Biochemist: The target is a DUF3126 domain-containing protein from Hyphomicrobiales, possibly just one domain of it: MQPIPTLNAYLRKKFDNDKIRVVTRPKKMDSLEVYIGEDFLGVLFLEAERGRKSYILELPILDFDLEDIGE

The starting antibody Fv, numbered sequentially along each chain, is: VH: QVQLQESGPGLVKPSETLSLTCAVSGYSISGGYRWGWIRQPPGKGLEWIGSIDYRGITYYNPSLKSRVTISVDTSKNQFSLKLSSVTAADTAVYYCAGSYKGGKGRDNWGQGTLVTVSS VL: QSVLTQPPSVSAAPGQKVTISCSGSSSDLGDAFFSWYQQLPGTAPKKLIYDNKDRLSGIPDRFSGSKSGTSATLGITGLQTGDEADYYCGTRLSASSYVFGGGTKLEIK

In silico complex, binder last:
Amino acid sequence: MQPIPTLNAYLRKKFDNDKIRVVTRPKKMDSLEVYIGEDFLGVLFLEAERGRKSYILELPILDFDLEDIGE
Amino acid sequence: QVQLQESGPGLVKPSETLSLTCAVSGYSISGGYRWGWIRQPPGKGLEWIGSIDYRGITYYNPSLKSRVTISVDTSKNQFSLKLSSVTAADTAVYYCAGSYKGGKGRDNWGQGTLVTVSS
Amino acid sequence: QSVLTQPPSVSAAPGQKVTISCSGSSSDLGDAFFSWYQQLPGTAPKKLIYDNKDRLSGIPDRFSGSKSGTSATLGITGLQTGDEADYYCGTRLSASSYVFGGGTKLEIK
């Protein structure tokens, strides 16, 4: 797994957002949490396939999150 | 509009389990991001106990983690705290609180309930 | 002892300003986003500031927050007697644990 500072730097640049922060999860070695400031964004999973490592960002969107749109 | 209310026994004997419930009204508990418990011994500061998120993942204060269980009952729109093997040091006002994913830092707190641990 | 250190108390006269510091030595704090809470006597804490500097809706702009390195600061200007309260900083650390500072009592004299 890449160091947290490397993942922070990549995601902040990719999304042009300095408030992105990657945080470890309790008892999980193959995934991390991603926040924008205090707001939870999603889970970053380490995926290995065919000897390659990749990271998948899962962004959950809840029905309640969508009810606030347009206000 | 959204309101949280703690309930449970105000007096617990040493070595027993402290059990509290937080009732959520004006909002579906399944729509929240994290639901948590914070305590404050009389005259002292705030101490985070733990939380449970929308996926059912629990997060506990390392100093308490072996004694803490937090759970959600969506059918009753409630979440709960169990703190085992209590001593006088667990006497505190207990607050429940909730936060929303994308809620711009907003959280909601209950009014708090005093739990005294005494023989 | 608390990961986050706050002065135990501060005092000032009405109309004056104060700052309340919140600091720690953990390397996690360099990337942290701090919140500030006000607790009026006999009430539950109320969040004032999130993400280091952003005010929640309804919080007057005489409350401000900032962060430098591993330290956060709450500023309050135009002090009113109703501001007399305990103030706590808080932040999320690694492993998604949360921590509060020890609290600062603001006295208006």

Structural biologist: All structures and outcomes here are computed, with each verdict resting on how a predicted interface scores and none on a measurement.

Biochemist: The first trial pairs light-chain D31->T and F34->D, both in CDR-L1. D31 forms a salt bridge with target R12 and hydrogen bonds with N8 and, through its backbone, R21. F34 only grazes target E38. What happens?

Structural biologist: The modelled interface deteriorates, and the starting design stays as the template. The complex is too uncertain to read contacts from. Losing the salt bridge or putting an acid near target E38 could each be responsible.

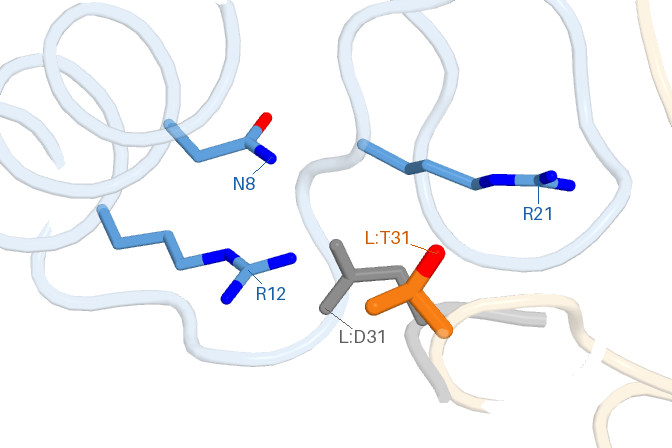
Light-chain D31->T is shown with target N8, R12 and R21, with the old side chain gray, the new one orange and target residues blue. These views use one predicted model apiece and draw its polar contacts as dashes; the discussion ignores those that don't recur across predictions.

Biochemist: What about light-chain R92->Q in CDR-L3? The arginine rests against target Y35, and its backbone hydrogen-bonds to R21.

Structural biologist: The score is essentially level, so the template stands. Glutamine keeps the packing and hydrogen-bonds to both target residues. However, light-chain D28 and A95 lose backbone hydrogen bonds to target R21 and T24 respectively, which may cancel any benefit.

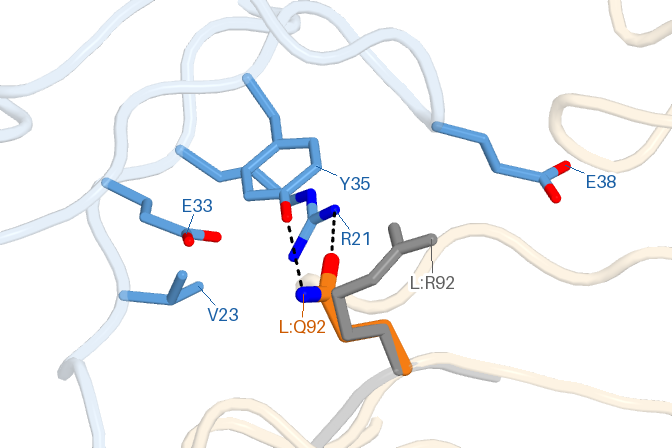
Light-chain R92->Q is shown with target R21, V23, E33, Y35 and E38.

Biochemist: Next come heavy-chain G31->R and light-chain F33->E. The CDR-H1 glycine brushes target L62 and F64, while the phenylalanine lies against target K19 and G37.

Structural biologist: This is a poorer predicted binder, with no reliable placement, and it is dropped. Arginine may crowd a hydrophobic patch, or glutamate may be a poor substitute for a flat ring. The two effects cannot be separated.

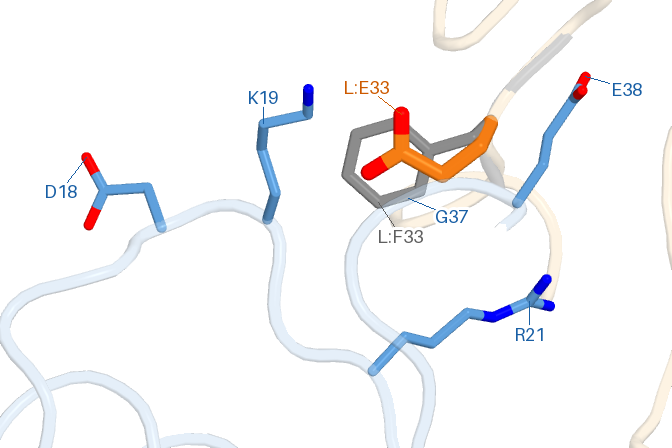
Light-chain F33->E, with the variant laid onto the earlier design's pose, is shown near target K19, R21, G37 and E38.

Biochemist: And light-chain F33->Y alone, at that same contact with target K19 and G37?

Structural biologist: There is little predicted change, and phenylalanine stays. Tyrosine preserves both contacts and reaches target E38, although light-chain K47 loses its salt bridge to that residue. The site seems to accept either ring.

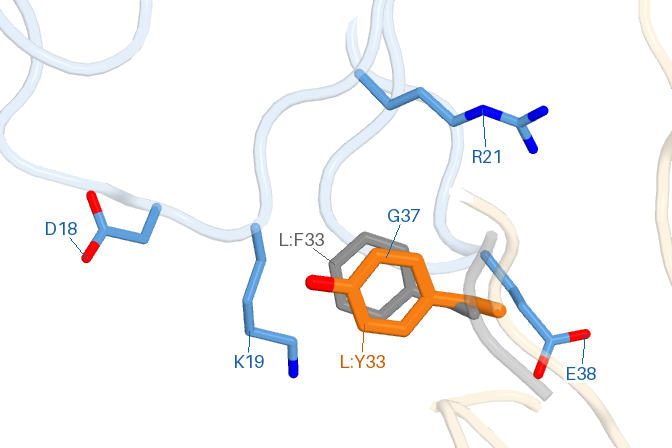
Light-chain F33->Y is shown with target D18, K19, R21, G37 and E38.

Biochemist: In CDR-H3, heavy-chain K101 touches target F40 and D65, forms a salt bridge with D65 and hydrogen-bonds to the P60 backbone. How does K101->R fare?

Structural biologist: The modelled interface improves, making this the new template. Arginine retains the salt bridge and hydrogen bond, with less packing. Its broad guanidinium group might fit these partners better, but the contacts do not explain the gain.

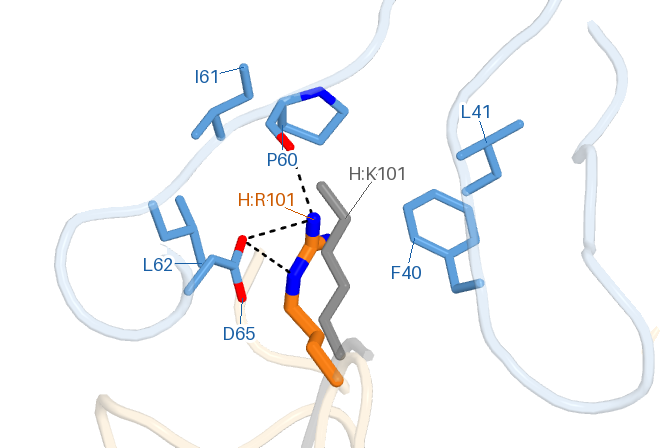
Heavy-chain K101->R is shown with target F40, L41, P60, L62 and D65.

Biochemist: Then what does heavy-chain R101->V do, given the arginine's links to target D65 and the P60 backbone?

Structural biologist: It scores about the same, and arginine is retained. Valine makes no consistent target contact. Other contacts shift: heavy-chain G105 gains a backbone hydrogen bond to target D39, for instance, while light-chain S96 loses its bond to E33. Such rearrangement may compensate, so a positive charge here appears dispensable.

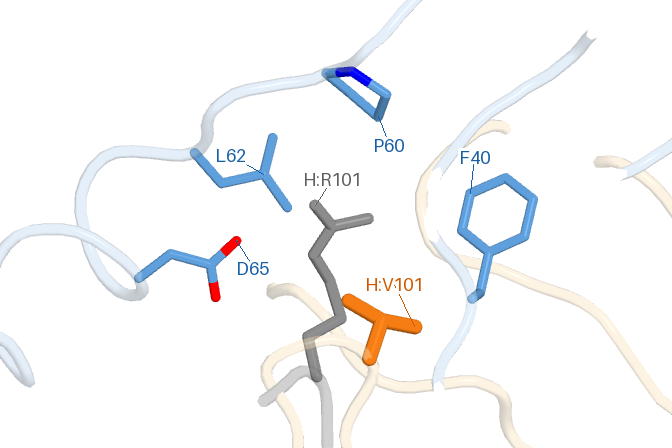
Heavy-chain R101->V is shown with target F40, P60, L62 and D65.

Biochemist: Now take heavy-chain Y54->D with light-chain D51->W. The CDR-H2 tyrosine sits against target F40 and L62. The CDR-L2 aspartate pairs with target K19, touches G37 and hydrogen-bonds to the E38 backbone.

Structural biologist: That brings a large predicted loss, with no trustworthy pose, and both are discarded. One puts charge against a hydrophobic surface and the other swaps a salt bridge for bulk. Either could plausibly do the damage.

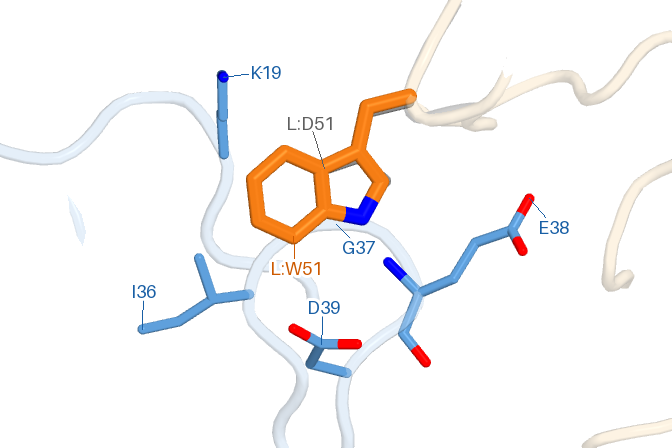
Light-chain D51->W is shown with target K19, G37, E38 and D39.

Biochemist: What about light-chain F33->L? In the current template, the ring contacts target K19, G37 and E38.

Structural biologist: Leucine is inferior by the score, so the template holds. The model cannot place this variant with confidence. Since tyrosine is tolerated, I infer that the surface favors a flat aromatic face over hydrophobicity alone.

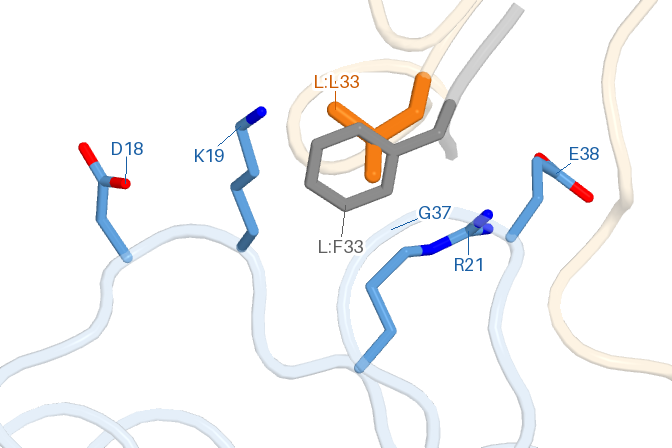
Light-chain F33->L is shown with target D18, K19, R21, G37 and E38.

Biochemist: Heavy-chain D53, in CDR-H2, sits close to the similarly charged target E33. What follows from D53->F?

Structural biologist: A predicted gain, which is carried forward. The ring settles against target E33 and F40, probably replacing repulsion with useful packing. Nearby, heavy-chain R55 moves its salt bridge from target E33 to E58 and escapes the like charge of R25. Heavy-chain Y59 gains a hydrogen bond to target R25, though heavy-chain Y54 loses contact with L62.

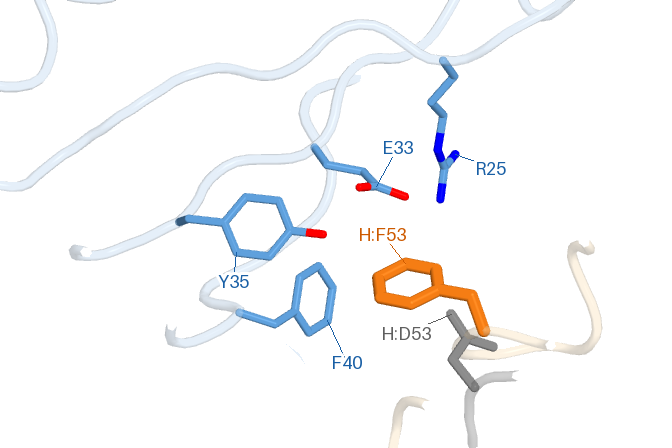
Heavy-chain D53->F is shown with target R25, E33, Y35 and F40.

Biochemist: Next door is heavy-chain Y54->F, where the tyrosine now rests on target P60.

Structural biologist: The prediction hardly moves, and tyrosine remains. Phenylalanine contacts target P60 and L62, suggesting that the ring does the work and the hydroxyl adds little.

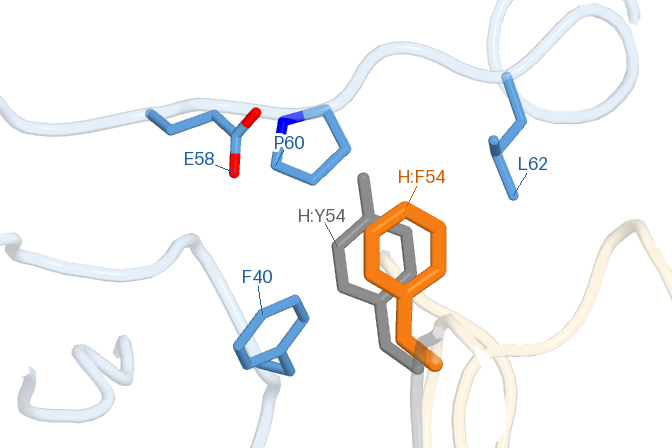
Heavy-chain Y54->F is shown with target F40, E58, P60 and L62.

Biochemist: How about light-chain Y50->R with A95->N? The framework tyrosine skims target E38, and the CDR-L3 alanine shares a backbone-to-backbone hydrogen bond with target T24.

Structural biologist: Together they make a better predicted binder, and both enter the template. The arginine forms a salt bridge with target D39. The asparagine only brushes target T24 and P26, while light-chain S94 takes over the backbone pairing. Complementing the acidic loop is an attractive explanation, but neither replacement is tested alone.

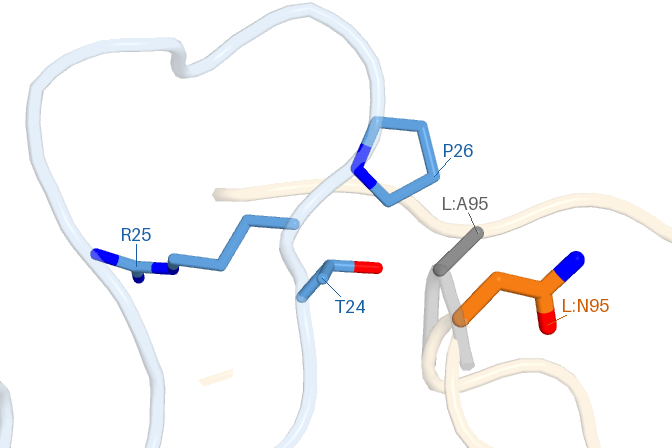
Light-chain A95->N is shown with target T24, R25 and P26.

Biochemist: Heavy-chain G103, in CDR-H3, makes only glancing contact with target D68. What does G103->S give?

Structural biologist: The modelled interface is comparable, so glycine stays. Serine touches target D68 and hydrogen-bonds to it through its own backbone. That contact may be too peripheral to matter.

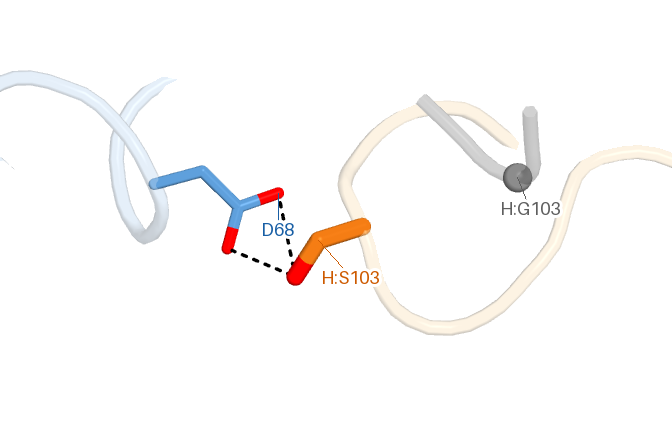
Heavy-chain G103->S is shown beside target D68, with the old binder laid onto the new pose.

Biochemist: Another trial combines heavy-chain Y27->I with light-chain R92->Q. The CDR-H1 tyrosine leans on target F64. The arginine still contacts target Y35 and bonds to R21 through its backbone.

Structural biologist: The pair is superior by the score and becomes the template. Isoleucine keeps the target F64 contact, and glutamine again hydrogen-bonds to R21 and Y35. Heavy-chain Y54 gains packing against target V43 and L62, while light-chain D31 loses its backbone bond to R21. The Fv may sit better overall. Glutamine alone is neutral in the starting design, but the background has changed, so isoleucine cannot take sole credit.

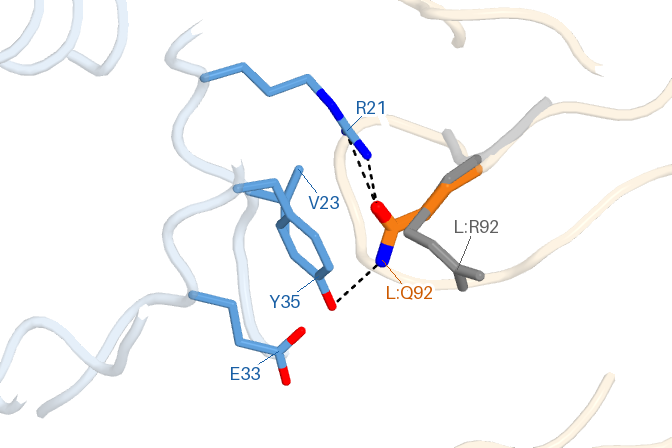
Light-chain R92->Q is shown with target R21, V23, E33 and Y35.

Biochemist: Heavy-chain Y59, in CDR-H2, lies against target R25, P26 and E33, hydrogen-bonding to R25 and E33. What about Y59->R?

Structural biologist: The result is a predicted loss, and tyrosine is kept. Arginine still touches target P26 and forms a salt bridge with E33, but brings its charge close to R25. Heavy-chain R34 also loses its hydrogen bond to target Y35. A neutral, polar ring probably suits these oppositely charged neighbors better.

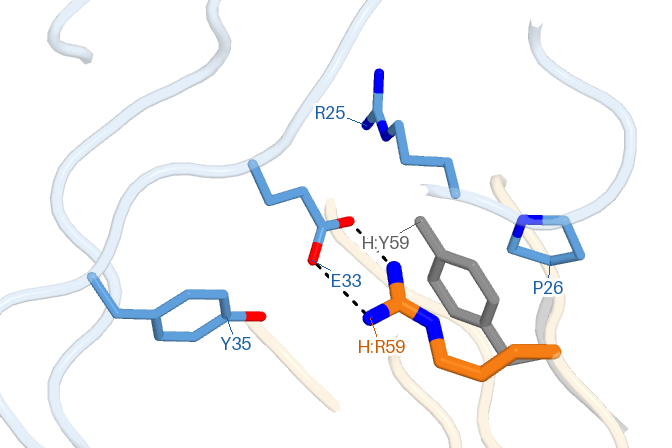
Heavy-chain Y59->R is shown with target R25, P26, E33 and Y35.

Biochemist: And heavy-chain G103->K? The glycine now grazes target F64, E67 and D68.

Structural biologist: The score is much the same, leaving the template unchanged. Lysine lies along target E67 and D68 without forming a salt bridge. As with serine, extra contact with this acidic tail seems to add little.

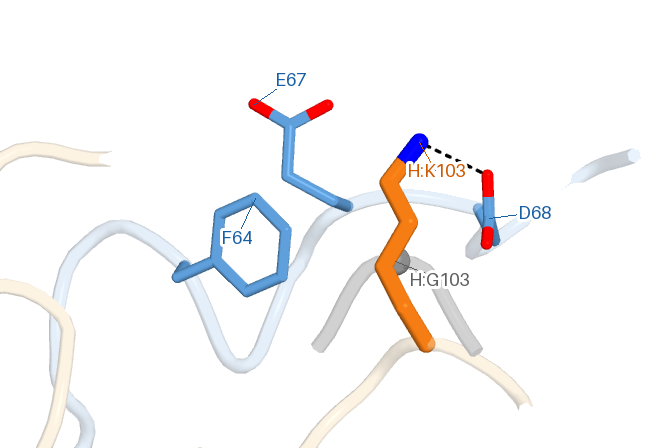
Heavy-chain G103->K is shown with target F64, E67 and D68.

Biochemist: What of heavy-chain K104->P with light-chain F34->W? The lysine just reaches target D68, and the phenylalanine just reaches target E38.

Structural biologist: The predicted outcome is a tie, and neither is adopted. Proline has no stable target contact, tryptophan still only skims target E38, and light-chain K47 gains a salt bridge to that glutamate. Both replaced positions appear marginal to the interface.

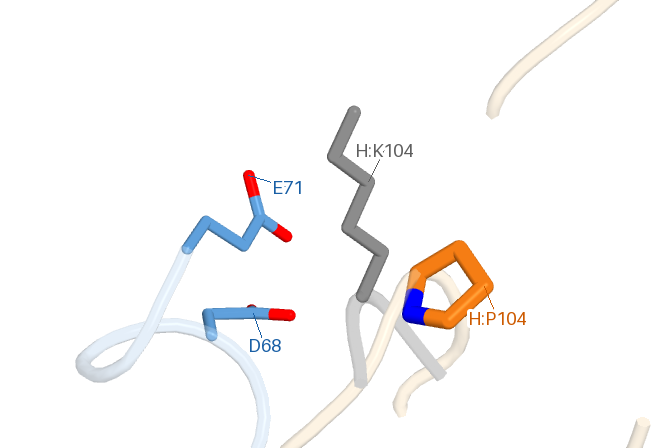
Heavy-chain K104->P is shown with target D68 and E71.

Biochemist: Which design comes out best overall?

Structural biologist: The one carrying heavy-chain Y27->I, D53->F and K101->R with light-chain Y50->R, R92->Q and A95->N. It is a far better predicted binder than the start, with a confidently modelled interface: VH: QVQLQESGPGLVKPSETLSLTCAVSGISISGGYRWGWIRQPPGKGLEWIGSIFYRGITYYNPSLKSRVTISVDTSKNQFSLKLSSVTAADTAVYYCAGSYRGGKGRDNWGQGTLVTVSS VL: QSVLTQPPSVSAAPGQKVTISCSGSSSDLGDAFFSWYQQLPGTAPKKLIRDNKDRLSGIPDRFSGSKSGTSATLGITGLQTGDEADYYCGTQLSNSSYVFGGGTKLEIK

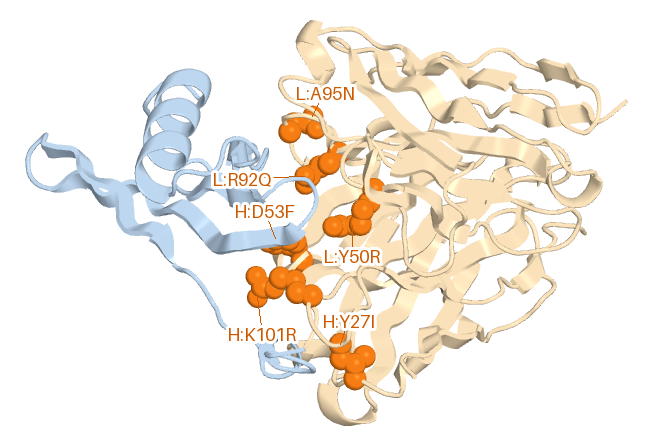
The whole final complex is shown with the target pale blue, the binder pale orange and side chains that differ from the start as orange spheres.

Biochemist: So what does this target want from a binder?

Structural biologist: The predictions favor aromatic rings at heavy-chain 53 and 54, covering target F40 and its neighbors V43, P60 and L62. They also favor tyrosine at heavy-chain 59, between target R25 and E33, and phenylalanine or tyrosine at light-chain 33, over target K19 and G37. Hydrophobic residues, including heavy-chain I27 and Y100, meet target F64.

Around these, the best model matches charges locally. Light-chain D31 pairs with target R12, light-chain D51 and D54 with target K19, light-chain R50 with target D39, and heavy-chain R55 with target E58, although none is tested in isolation. Heavy-chain R101 pairs with target D65 and outperforms lysine, yet valine does about as well. Light-chain Q92 and S94 supply hydrogen bonds to target R21, Y35 and T24.

The predictions disfavor an acid at heavy-chain 53 beside target E33, arginine at heavy-chain 59 beside target R25, and loss of the ring at light-chain 33. Paired replacements also caution against an acid at heavy-chain 54 or removing the aspartates at light-chain 31 and 51. Reaching for the target's acidic tail from heavy-chain 103 brings no predicted benefit.